The target was an ABM domain-containing protein from Reichenbachiella, or possibly a single domain of it.

Target sequence: MYRVIWRYRVESERIKDFLKVYDSKGDWVQLFSKSPDYVKTELFCETETNQMFITIDYWTSKEAYQEFYKKHKKEVDLIDALGDNMTSLEERVAELMT

The binder was a 120-residue nanobody, numbered here sequentially along its chain rather than by an antibody scheme.

Starting binder: QVQLQESGGGLVQAGGSLRLSCAASGSTFRIKEMGWYRQAPGKEREFVAGIARHGITDYADSVKGRFTISRDNDTVYLQMNSLKPEDTAVYYCAASLTFSWGNEGAVDYWGQGTQVTVSS

Predicted starting complex, target first:
Amino acid sequence: MYRVIWRYRVESERIKDFLKVYDSKGDWVQLFSKSPDYVKTELFCETETNQMFITIDYWTSKEAYQEFYKKHKKEVDLIDALGDNMTSLEERVAELMT
Amino acid sequence: QVQLQESGGGLVQAGGSLRLSCAASGSTFRIKEMGWYRQAPGKEREFVAGIARHGITDYADSVKGRFTISRDNDTVYLQMNSLKPEDTAVYYCAASLTFSWGNEGAVDYWGQGTQVTVSS
Repeated sequence: MYRVIWRYRVESERIKDFLKVYDSKGDWVQLFSKSPDYVKTELFCETETNQMFITIDYWTSKEAYQEFYKKHKKEVDLIDALGDNMTSLEERVAELMT
Repeated sequence: QVQLQESGGGLVQAGGSLRLSCAASGSTFRIKEMGWYRQAPGKEREFVAGIARHGITDYADSVKGRFTISRDNDTVYLQMNSLKPEDTAVYYCAASLTFSWGNEGAVDYWGQGTQVTVSS
């Protein structure tokens, strides 16, 4: 199981739009669900600030994650551009293998 | 805006290893991809390796299995193993504000280059 952990600071007036793209029914999950190797995404909100969010993306392997992004780069670019307009911070916190 | 500084080049015997580093400074928050291109004398500059903000890596076929790109914050590394005389070139660090995916025309910032020379 390959996991990628992301952390975001979201502009307070854009949180509703962010959730539409990044939550479990959002644009990212809809795109990733085209792959049989995509498992799920979990989205968490930091309770104190309500502007910091963490996603955990689950894939069967790192190779499947890599190949999917390369195969769908046009769609990745479009959705990623949506997020850039909503966030002041985006960082890849970790990648994990189990 | 963004400055790129390469280091780690030099002279090495065939079969040897080098590690290149590229430090990005300035307004680096929106960098989507960093990577390496190289230019041998009399040839066009060619893609070597790239690493995207999502952690996706890509390699030119000629270096797959021998070179490894990695990232630590705003510094990108290229570990070059099993070097061949054909790898002799000036290596340029590149950064893009969009995903370049090995497309030189999409590169927004270039370093000054570092020489790698592989003797036989």

The site on the target combined helices and strands. It offered aromatic walls (Trp6, Tyr65, Tyr69), an acidic patch (Asp77, Asp80, Asp84, Glu90) and the flanking Lys70 and Lys73, and all three of the binder's CDR loops reached it. No binder was made or assayed, so every structure and outcome here is a computed prediction.

## Variant 1: Gly55Arg and Phe99Tyr

When Gly55Arg and Phe99Tyr were introduced into the starting binder, the predicted complex was weaker. Gly55 in CDR2 had made a backbone hydrogen bond to the target's Gln66, and Phe99 in CDR3 had rested against the target's Asp77 and Asp80. The variant could not be placed reliably, so neither edit could be singled out. The starting design remained the current lead.

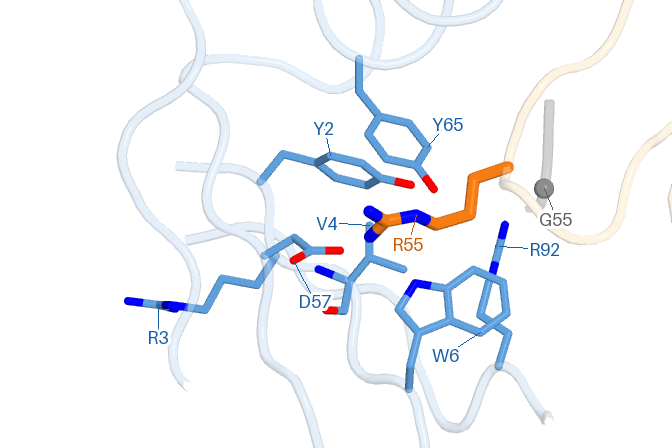
Gly55Arg laid onto the earlier design's pose near the target's Val4, Tyr65 and Arg92, with the old side chain gray, the new one orange and target residues blue. The close-ups each come from a single predicted structure, whose polar contacts are dashed; the text follows the consensus of the predictions, so the two can differ.

## Variant 2: His54Asp and Phe99His

His54Asp with Phe99His appeared in the model to impair binding severely. The binder's His54 had packed against the target's Trp6 and Tyr69 and hydrogen-bonded to Asp80. Aspartate would remove that ring and bring like charges together, a plausible cost, although no dependable pose emerged and the second edit may have contributed.

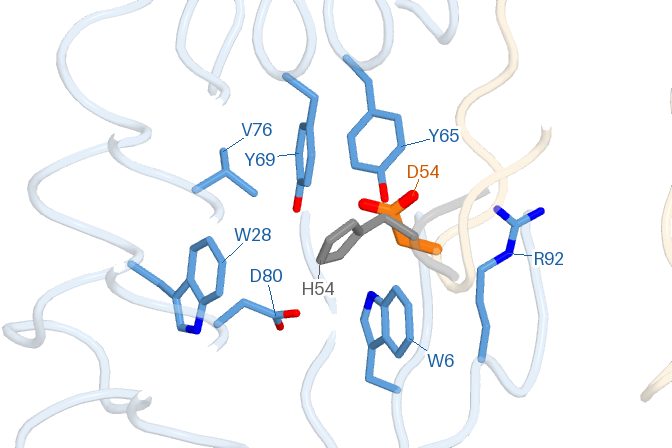
His54Asp laid onto the earlier design's pose among the target's Trp6, Tyr69 and Asp80.

## Variant 3: His54Asp and Ile56Leu

With His54Asp and Ile56Leu, predicted affinity fell far below that of the current lead. The binder's Ile56 had lain against the target's Tyr65, Gln66, Tyr69 and Lys70, so two CDR2 packing residues changed at once. The binding geometry was again uncertain, and their effects could not be separated.

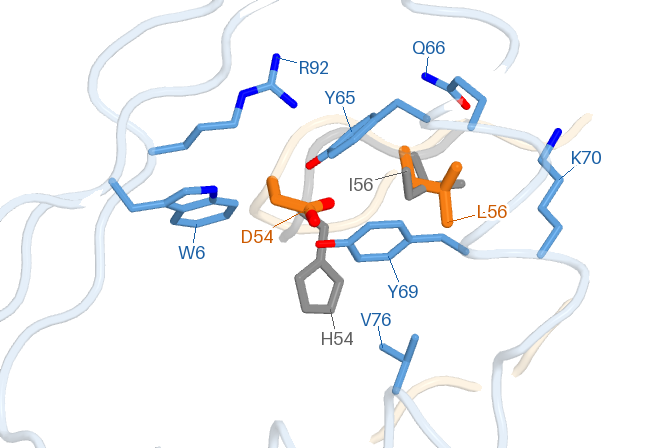
His54Asp and Ile56Leu laid onto the earlier design's pose beside the target's Trp6, Tyr69 and Lys70.

## Variant 4: His54Tyr

When His54Tyr was introduced, the modelled complex was tighter. Tyrosine kept the packing against the target's Trp6 and Tyr69 and the hydrogen bonds to Tyr65 and Asp80, though the backbone bond to Arg92 was lost. It also packed against Trp28 and Asp80, suggesting that a larger ring filled the aromatic pocket better. This variant became the current lead.

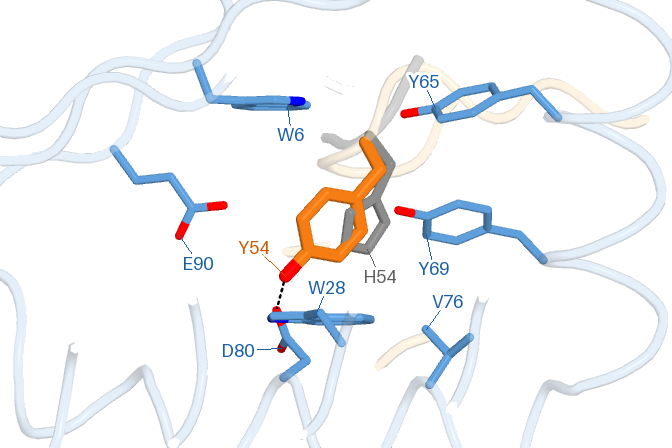
His54Tyr among the target's Trp6, Trp28, Tyr69 and Asp80.

## Variant 5: Lys32Gln and Tyr54His

Lys32Gln with Tyr54His appeared to leave predicted binding about the same. In CDR1, Lys32 had formed salt bridges with the target's Asp80 and Asp84, whereas glutamine hydrogen-bonded to Asp77 and Asp80. The restored histidine no longer reached the target's Trp28. Since histidine had fared worse than tyrosine before, the glutamine may have compensated. Neither edit was kept.

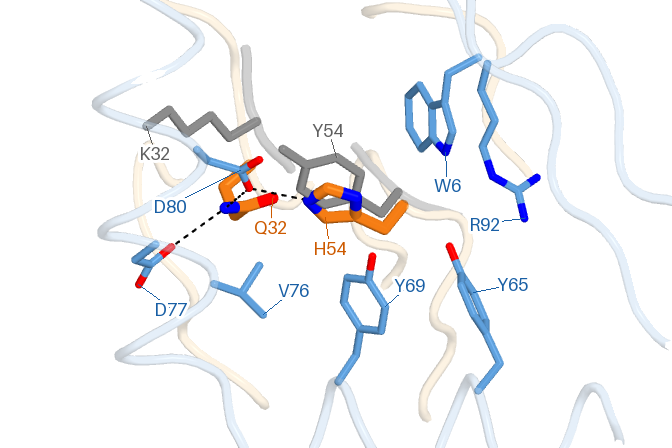
Tyr54His and Lys32Gln with the target's Trp6, Tyr69, Asp77 and Asp80.

## Variant 6: Ile56Leu

With Ile56Leu alone, computed affinity dropped sharply relative to the current lead, and no trustworthy pose remained. Leucine is as large and hydrophobic as isoleucine but branches one carbon farther from the backbone. The helical surface around the target's Tyr69 and Lys70 therefore seemed sensitive to shape.

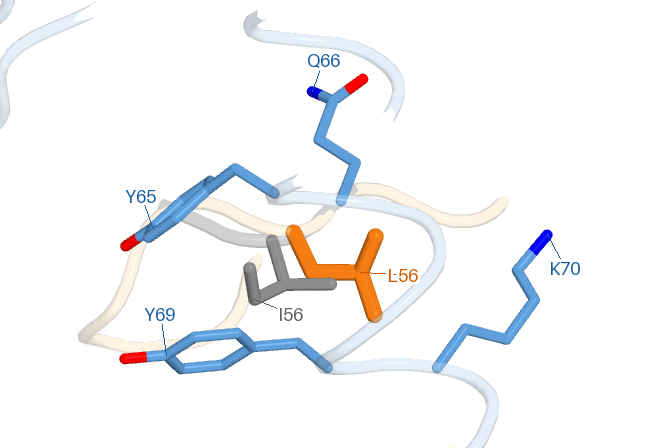
Ile56Leu beside the target's Tyr65, Gln66, Tyr69 and Lys70.

## Variant 7: Gly55Thr

When Gly55Thr was introduced, the predicted complex was weaker. Threonine preserved the backbone bond to the target's Gln66 and added packing against Glu95. Elsewhere, the binder's Arg53 lost its salt bridge to the target's Asp84, and the binder's Phe29 left the target's Ser88 and Leu89. A side chain here may have shifted the binder's seating at a cost that new contacts did not repay.

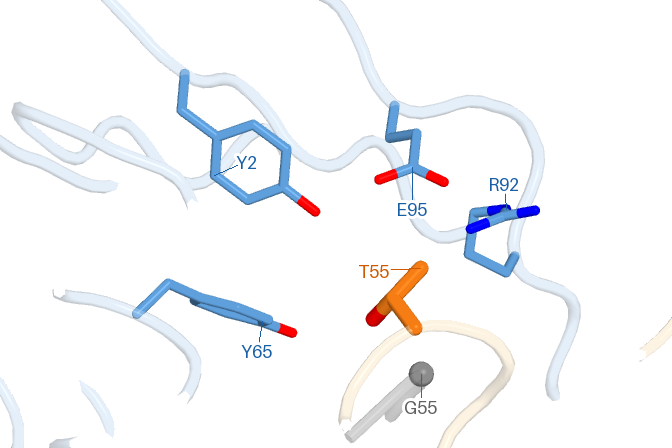
Gly55Thr near the target's Tyr65, Arg92 and Glu95.

## Variant 8: Phe29Thr and Arg53Trp

Phe29Thr with Arg53Trp appeared to impair modelled binding greatly. The binder's Phe29 had covered the target's Ser88 and Leu89, while its Arg53 had paired with the target's Asp80, Asp84 and Glu90. Losing either the ring or the positive charge could have been responsible, and the model settled on no convincing arrangement.

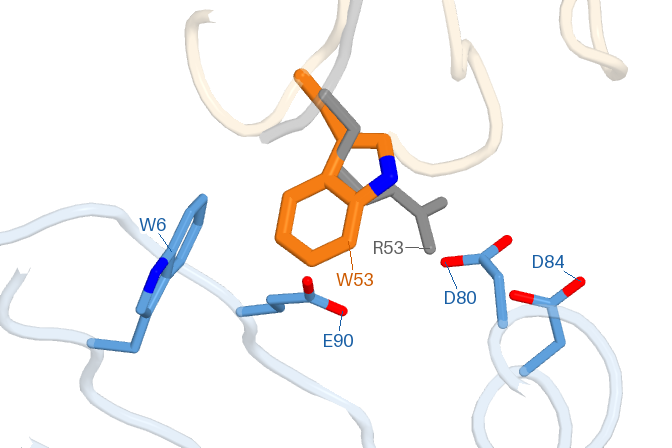
Arg53Trp laid onto the earlier design's pose near the target's Asp80, Asp84 and Glu90.

## Variant 9: Arg53Lys and Ile56Val

With Arg53Lys and Ile56Val, predicted affinity rose above that of the current lead. Lysine kept the salt bridges to the target's Asp80 and Glu90 but not Asp84. Valine, beta-branched like isoleucine, still packed against Tyr69 and Lys70 but left Tyr65 and Gln66. Between them, the binder's Tyr54 gained packing against the target's Val76 and a backbone bond to Arg92. Smaller neighbors may have let the ring settle better, though neither edit was tried alone. Both were carried forward.

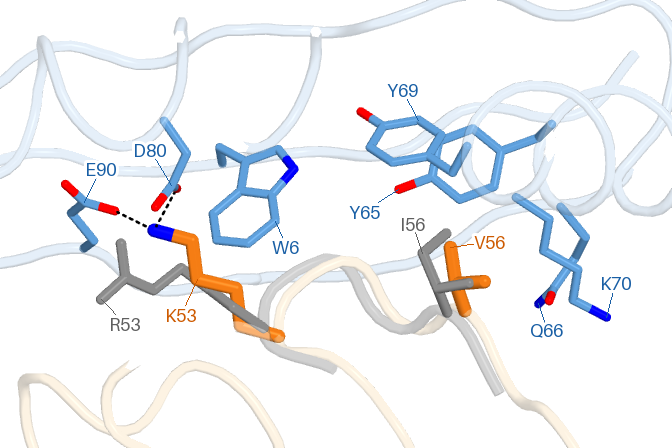
Arg53Lys and Ile56Val with the target's Tyr69, Lys70, Asp80 and Glu90.

## Variant 10: Arg30Gly and Gly55Pro

When Arg30Gly and Gly55Pro were introduced, the computed complex was weaker. Glycine gave up the contacts that the binder's Arg30 had made with the target's Asp84. Proline added packing against the target's Val4, Tyr65, Arg92 and Glu95, but the binder's Tyr54 and Thr57 lost backbone hydrogen bonds. Its rigid ring may have distorted CDR2, although the loss of the arginine could also have mattered.

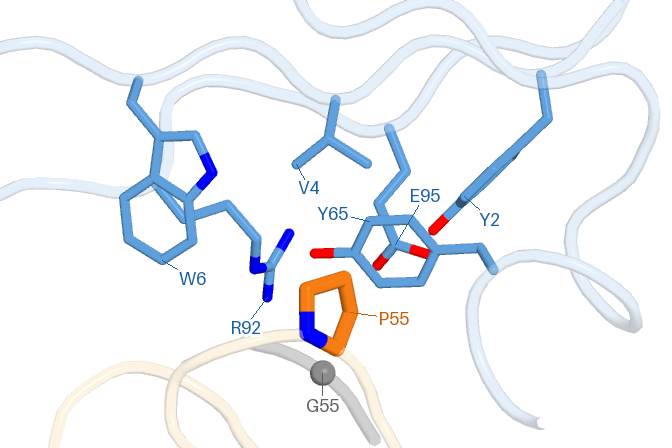
Gly55Pro among the target's Val4, Tyr65, Arg92 and Glu95.

## Variant 11: Lys53Arg and Tyr54Arg

Lys53Arg with Tyr54Arg appeared to weaken predicted binding greatly. The binder's Arg54 still packed in the aromatic pocket and formed salt bridges with the target's Asp57 and Glu90, yet neither arginine engaged Asp80, and contact with Val76 disappeared. The new ion pairs may not have repaid the cost of burying a charge where a ring had been.

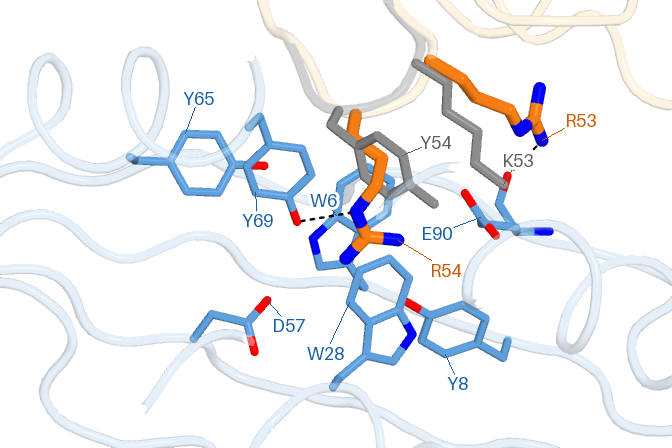
Tyr54Arg and Lys53Arg with the target's Trp6, Asp57, Tyr69 and Glu90.

## Variant 12: Gly55Gln

With Gly55Gln, modelled affinity was lowered relative to the current lead. Glutamine kept the backbone bond to the target's Gln66, packed against Arg92 and Glu95, and hydrogen-bonded to Glu95. The binder's Tyr54, however, lost its backbone bond to the target's Arg92. As with threonine, a side chain here seemed to gain peripheral contacts at its neighbors' expense.

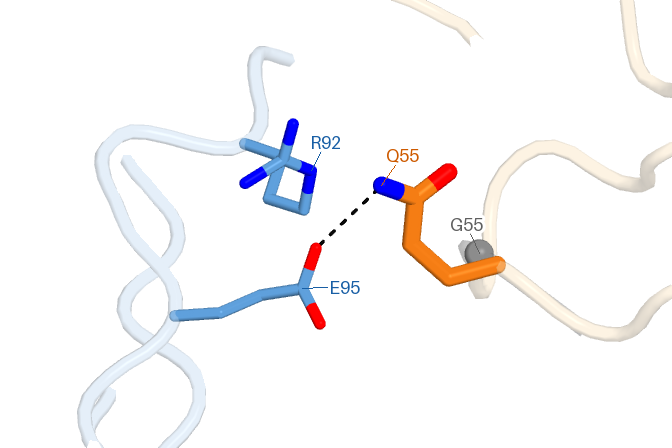
Gly55Gln beside the target's Arg92 and Glu95.

## Variant 13: Phe29Leu and Val56Thr

When Phe29Leu and Val56Thr were introduced, the predicted complex was much weaker and its geometry unresolved. Leucine removed the ring that had lain along the target's Ser88, Leu89 and Glu90. Threonine kept valine's shape but put a hydroxyl where a hydrophobic side chain had met the target's Tyr69 and Lys70. Either change could have been costly.

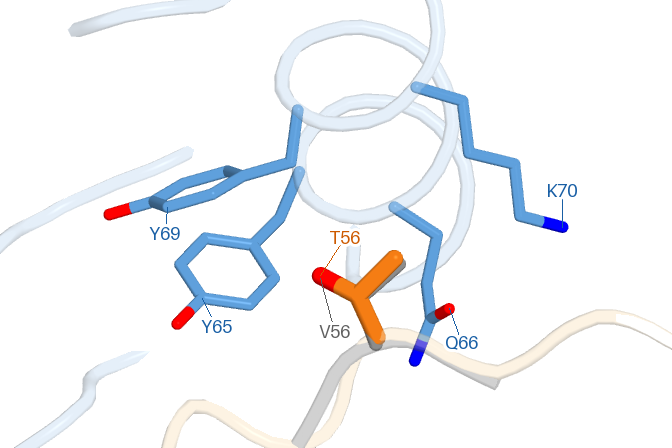
Val56Thr laid onto the earlier design's pose beside the target's Tyr69 and Lys70.

## Variant 14: Phe99Met

Phe99Met appeared in the model to impair binding. Phenylalanine had spanned the target's Asp77 and Asp80, whereas methionine touched only Asp77. The binder's Tyr54 also lost contact with the target's Trp28. The reduced packing probably outweighed a salt bridge gained between the binder's Arg30 and the target's Asp84, and the current lead stood.

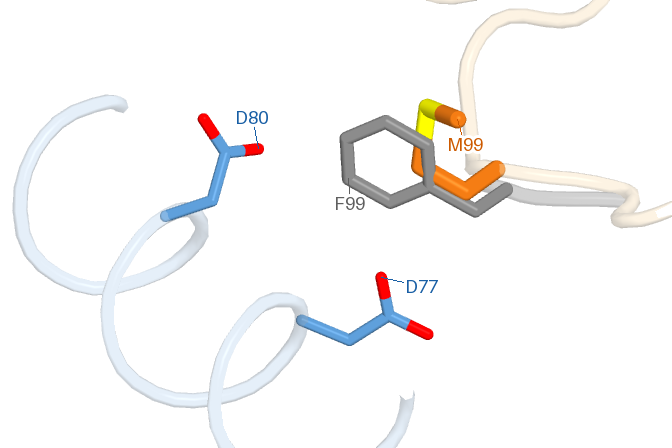
Phe99Met against the target's Asp77 and Asp80.

## Variant 15: Tyr54Trp and Phe99Met

With Tyr54Trp and Phe99Met together, predicted affinity was raised over the current lead. Because methionine alone had been unfavorable, the gain pointed to tryptophan. It packed against the target's Trp6, Tyr69, Val76 and Asp80 and kept both backbone bonds, while giving up the hydrogen bond to Asp80 and the contact with Trp28. It gained no new partners, but its broader ring may have filled the pocket more completely. Both edits were carried forward.

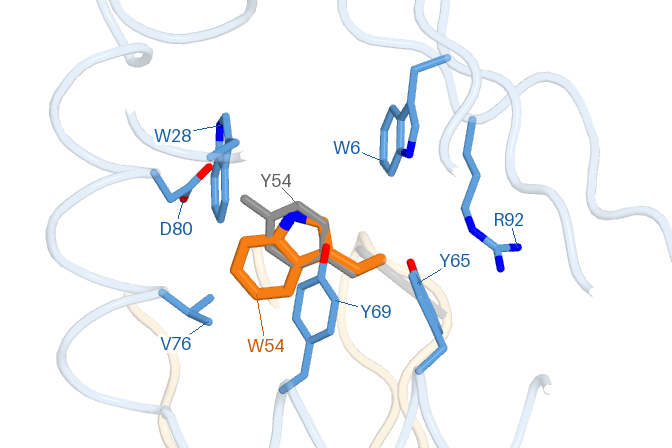
Tyr54Trp among the target's Trp6, Trp28, Tyr69, Val76 and Asp80.

## Variant 16: Asp58Tyr and Ala106Gly

When Asp58Tyr and Ala106Gly were introduced, the modelled complex was tighter. The binder's Asp58 had packed against the target's Lys70, which tyrosine only grazed. Position 106 in CDR3 had no lasting contact before or after, and the binder's Arg30 lost its packing against the target's Asp84. The contacts did not explain the gain. This variant became the current lead.

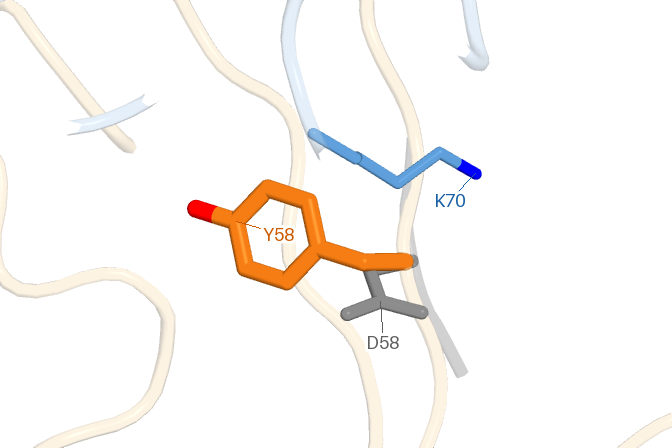
Asp58Tyr near the target's Lys70.

## Variant 17: Phe29Tyr and Lys53Arg

Phe29Tyr with Lys53Arg appeared to impair computed binding severely. Unlike phenylalanine, tyrosine did not stay against the target's Ser88, Leu89 and Glu90. Arginine kept the salt bridge to Glu90 but lost the one to Asp80. Two attachment points were thus eroded together, and neither edit was kept.

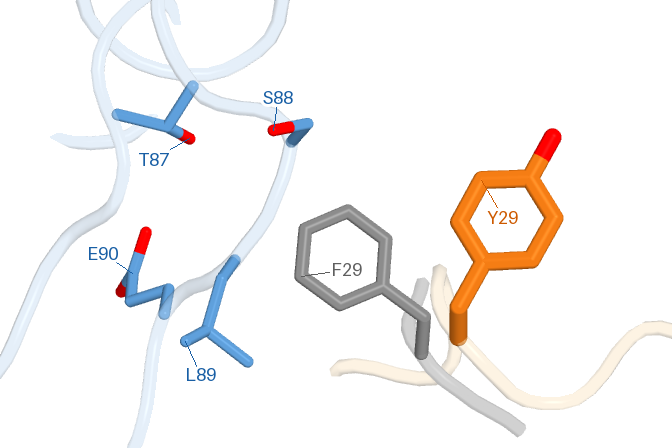
Phe29Tyr near the target's Thr87, Ser88, Leu89 and Glu90.

## What the target favored

The best design was variant 16, predicted to bind far better than the starting nanobody and with a confidently modelled interface. It carried Arg53Lys, His54Trp, Ile56Val, Asp58Tyr, Phe99Met and Ala106Gly.

Final binder: QVQLQESGGGLVQAGGSLRLSCAASGSTFRIKEMGWYRQAPGKEREFVAGIAKWGVTYYADSVKGRFTISRDNDTVYLQMNSLKPEDTAVYYCAASLTMSWGNEGGVDYWGQGTQVTVSS

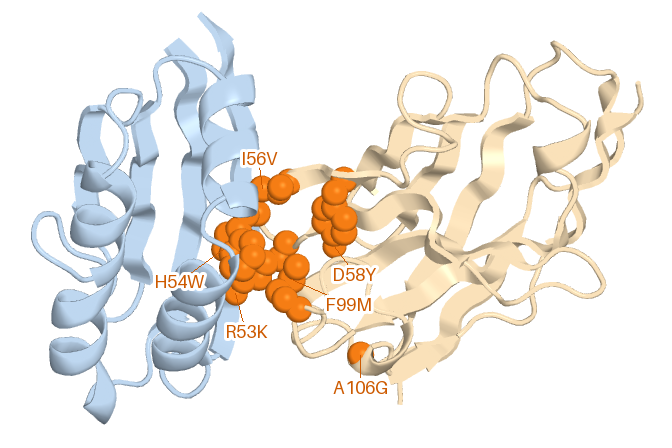
The whole final complex, with the target pale blue, the binder pale orange and the side chains that differ from the start as orange spheres.

The predictions favored an interface centered on CDR2. Binder position 54 did best with a large aromatic ring, ideally tryptophan, in the pocket formed by the target's Trp6, Trp28, Tyr69 and Val76. Binder position 55 favored glycine, and position 56 a beta-branched hydrophobic residue against the target's Tyr69 and Lys70. Backbone hydrogen bonds from binder residues 54, 55 and 57 held the loop in place.

Against the target's acidic patch, the models favored a positive charge at binder position 53, with lysine in the best design, while position 32 seemed to tolerate glutamine in place of lysine. At the edges, the binder's Phe29 covered the target's strand around Leu89, its Arg30 bonded to the target's backbone, and its untested Trp101 met the target's Tyr69, Lys73 and Asp77. At binder position 99, phenylalanine outperformed methionine in the only direct comparison.

The clearest things to avoid in the binder were a side chain at position 55 and leucine at 56. A charge at 54 and any replacement of Phe29 also accompanied large predicted losses, though always alongside a second edit.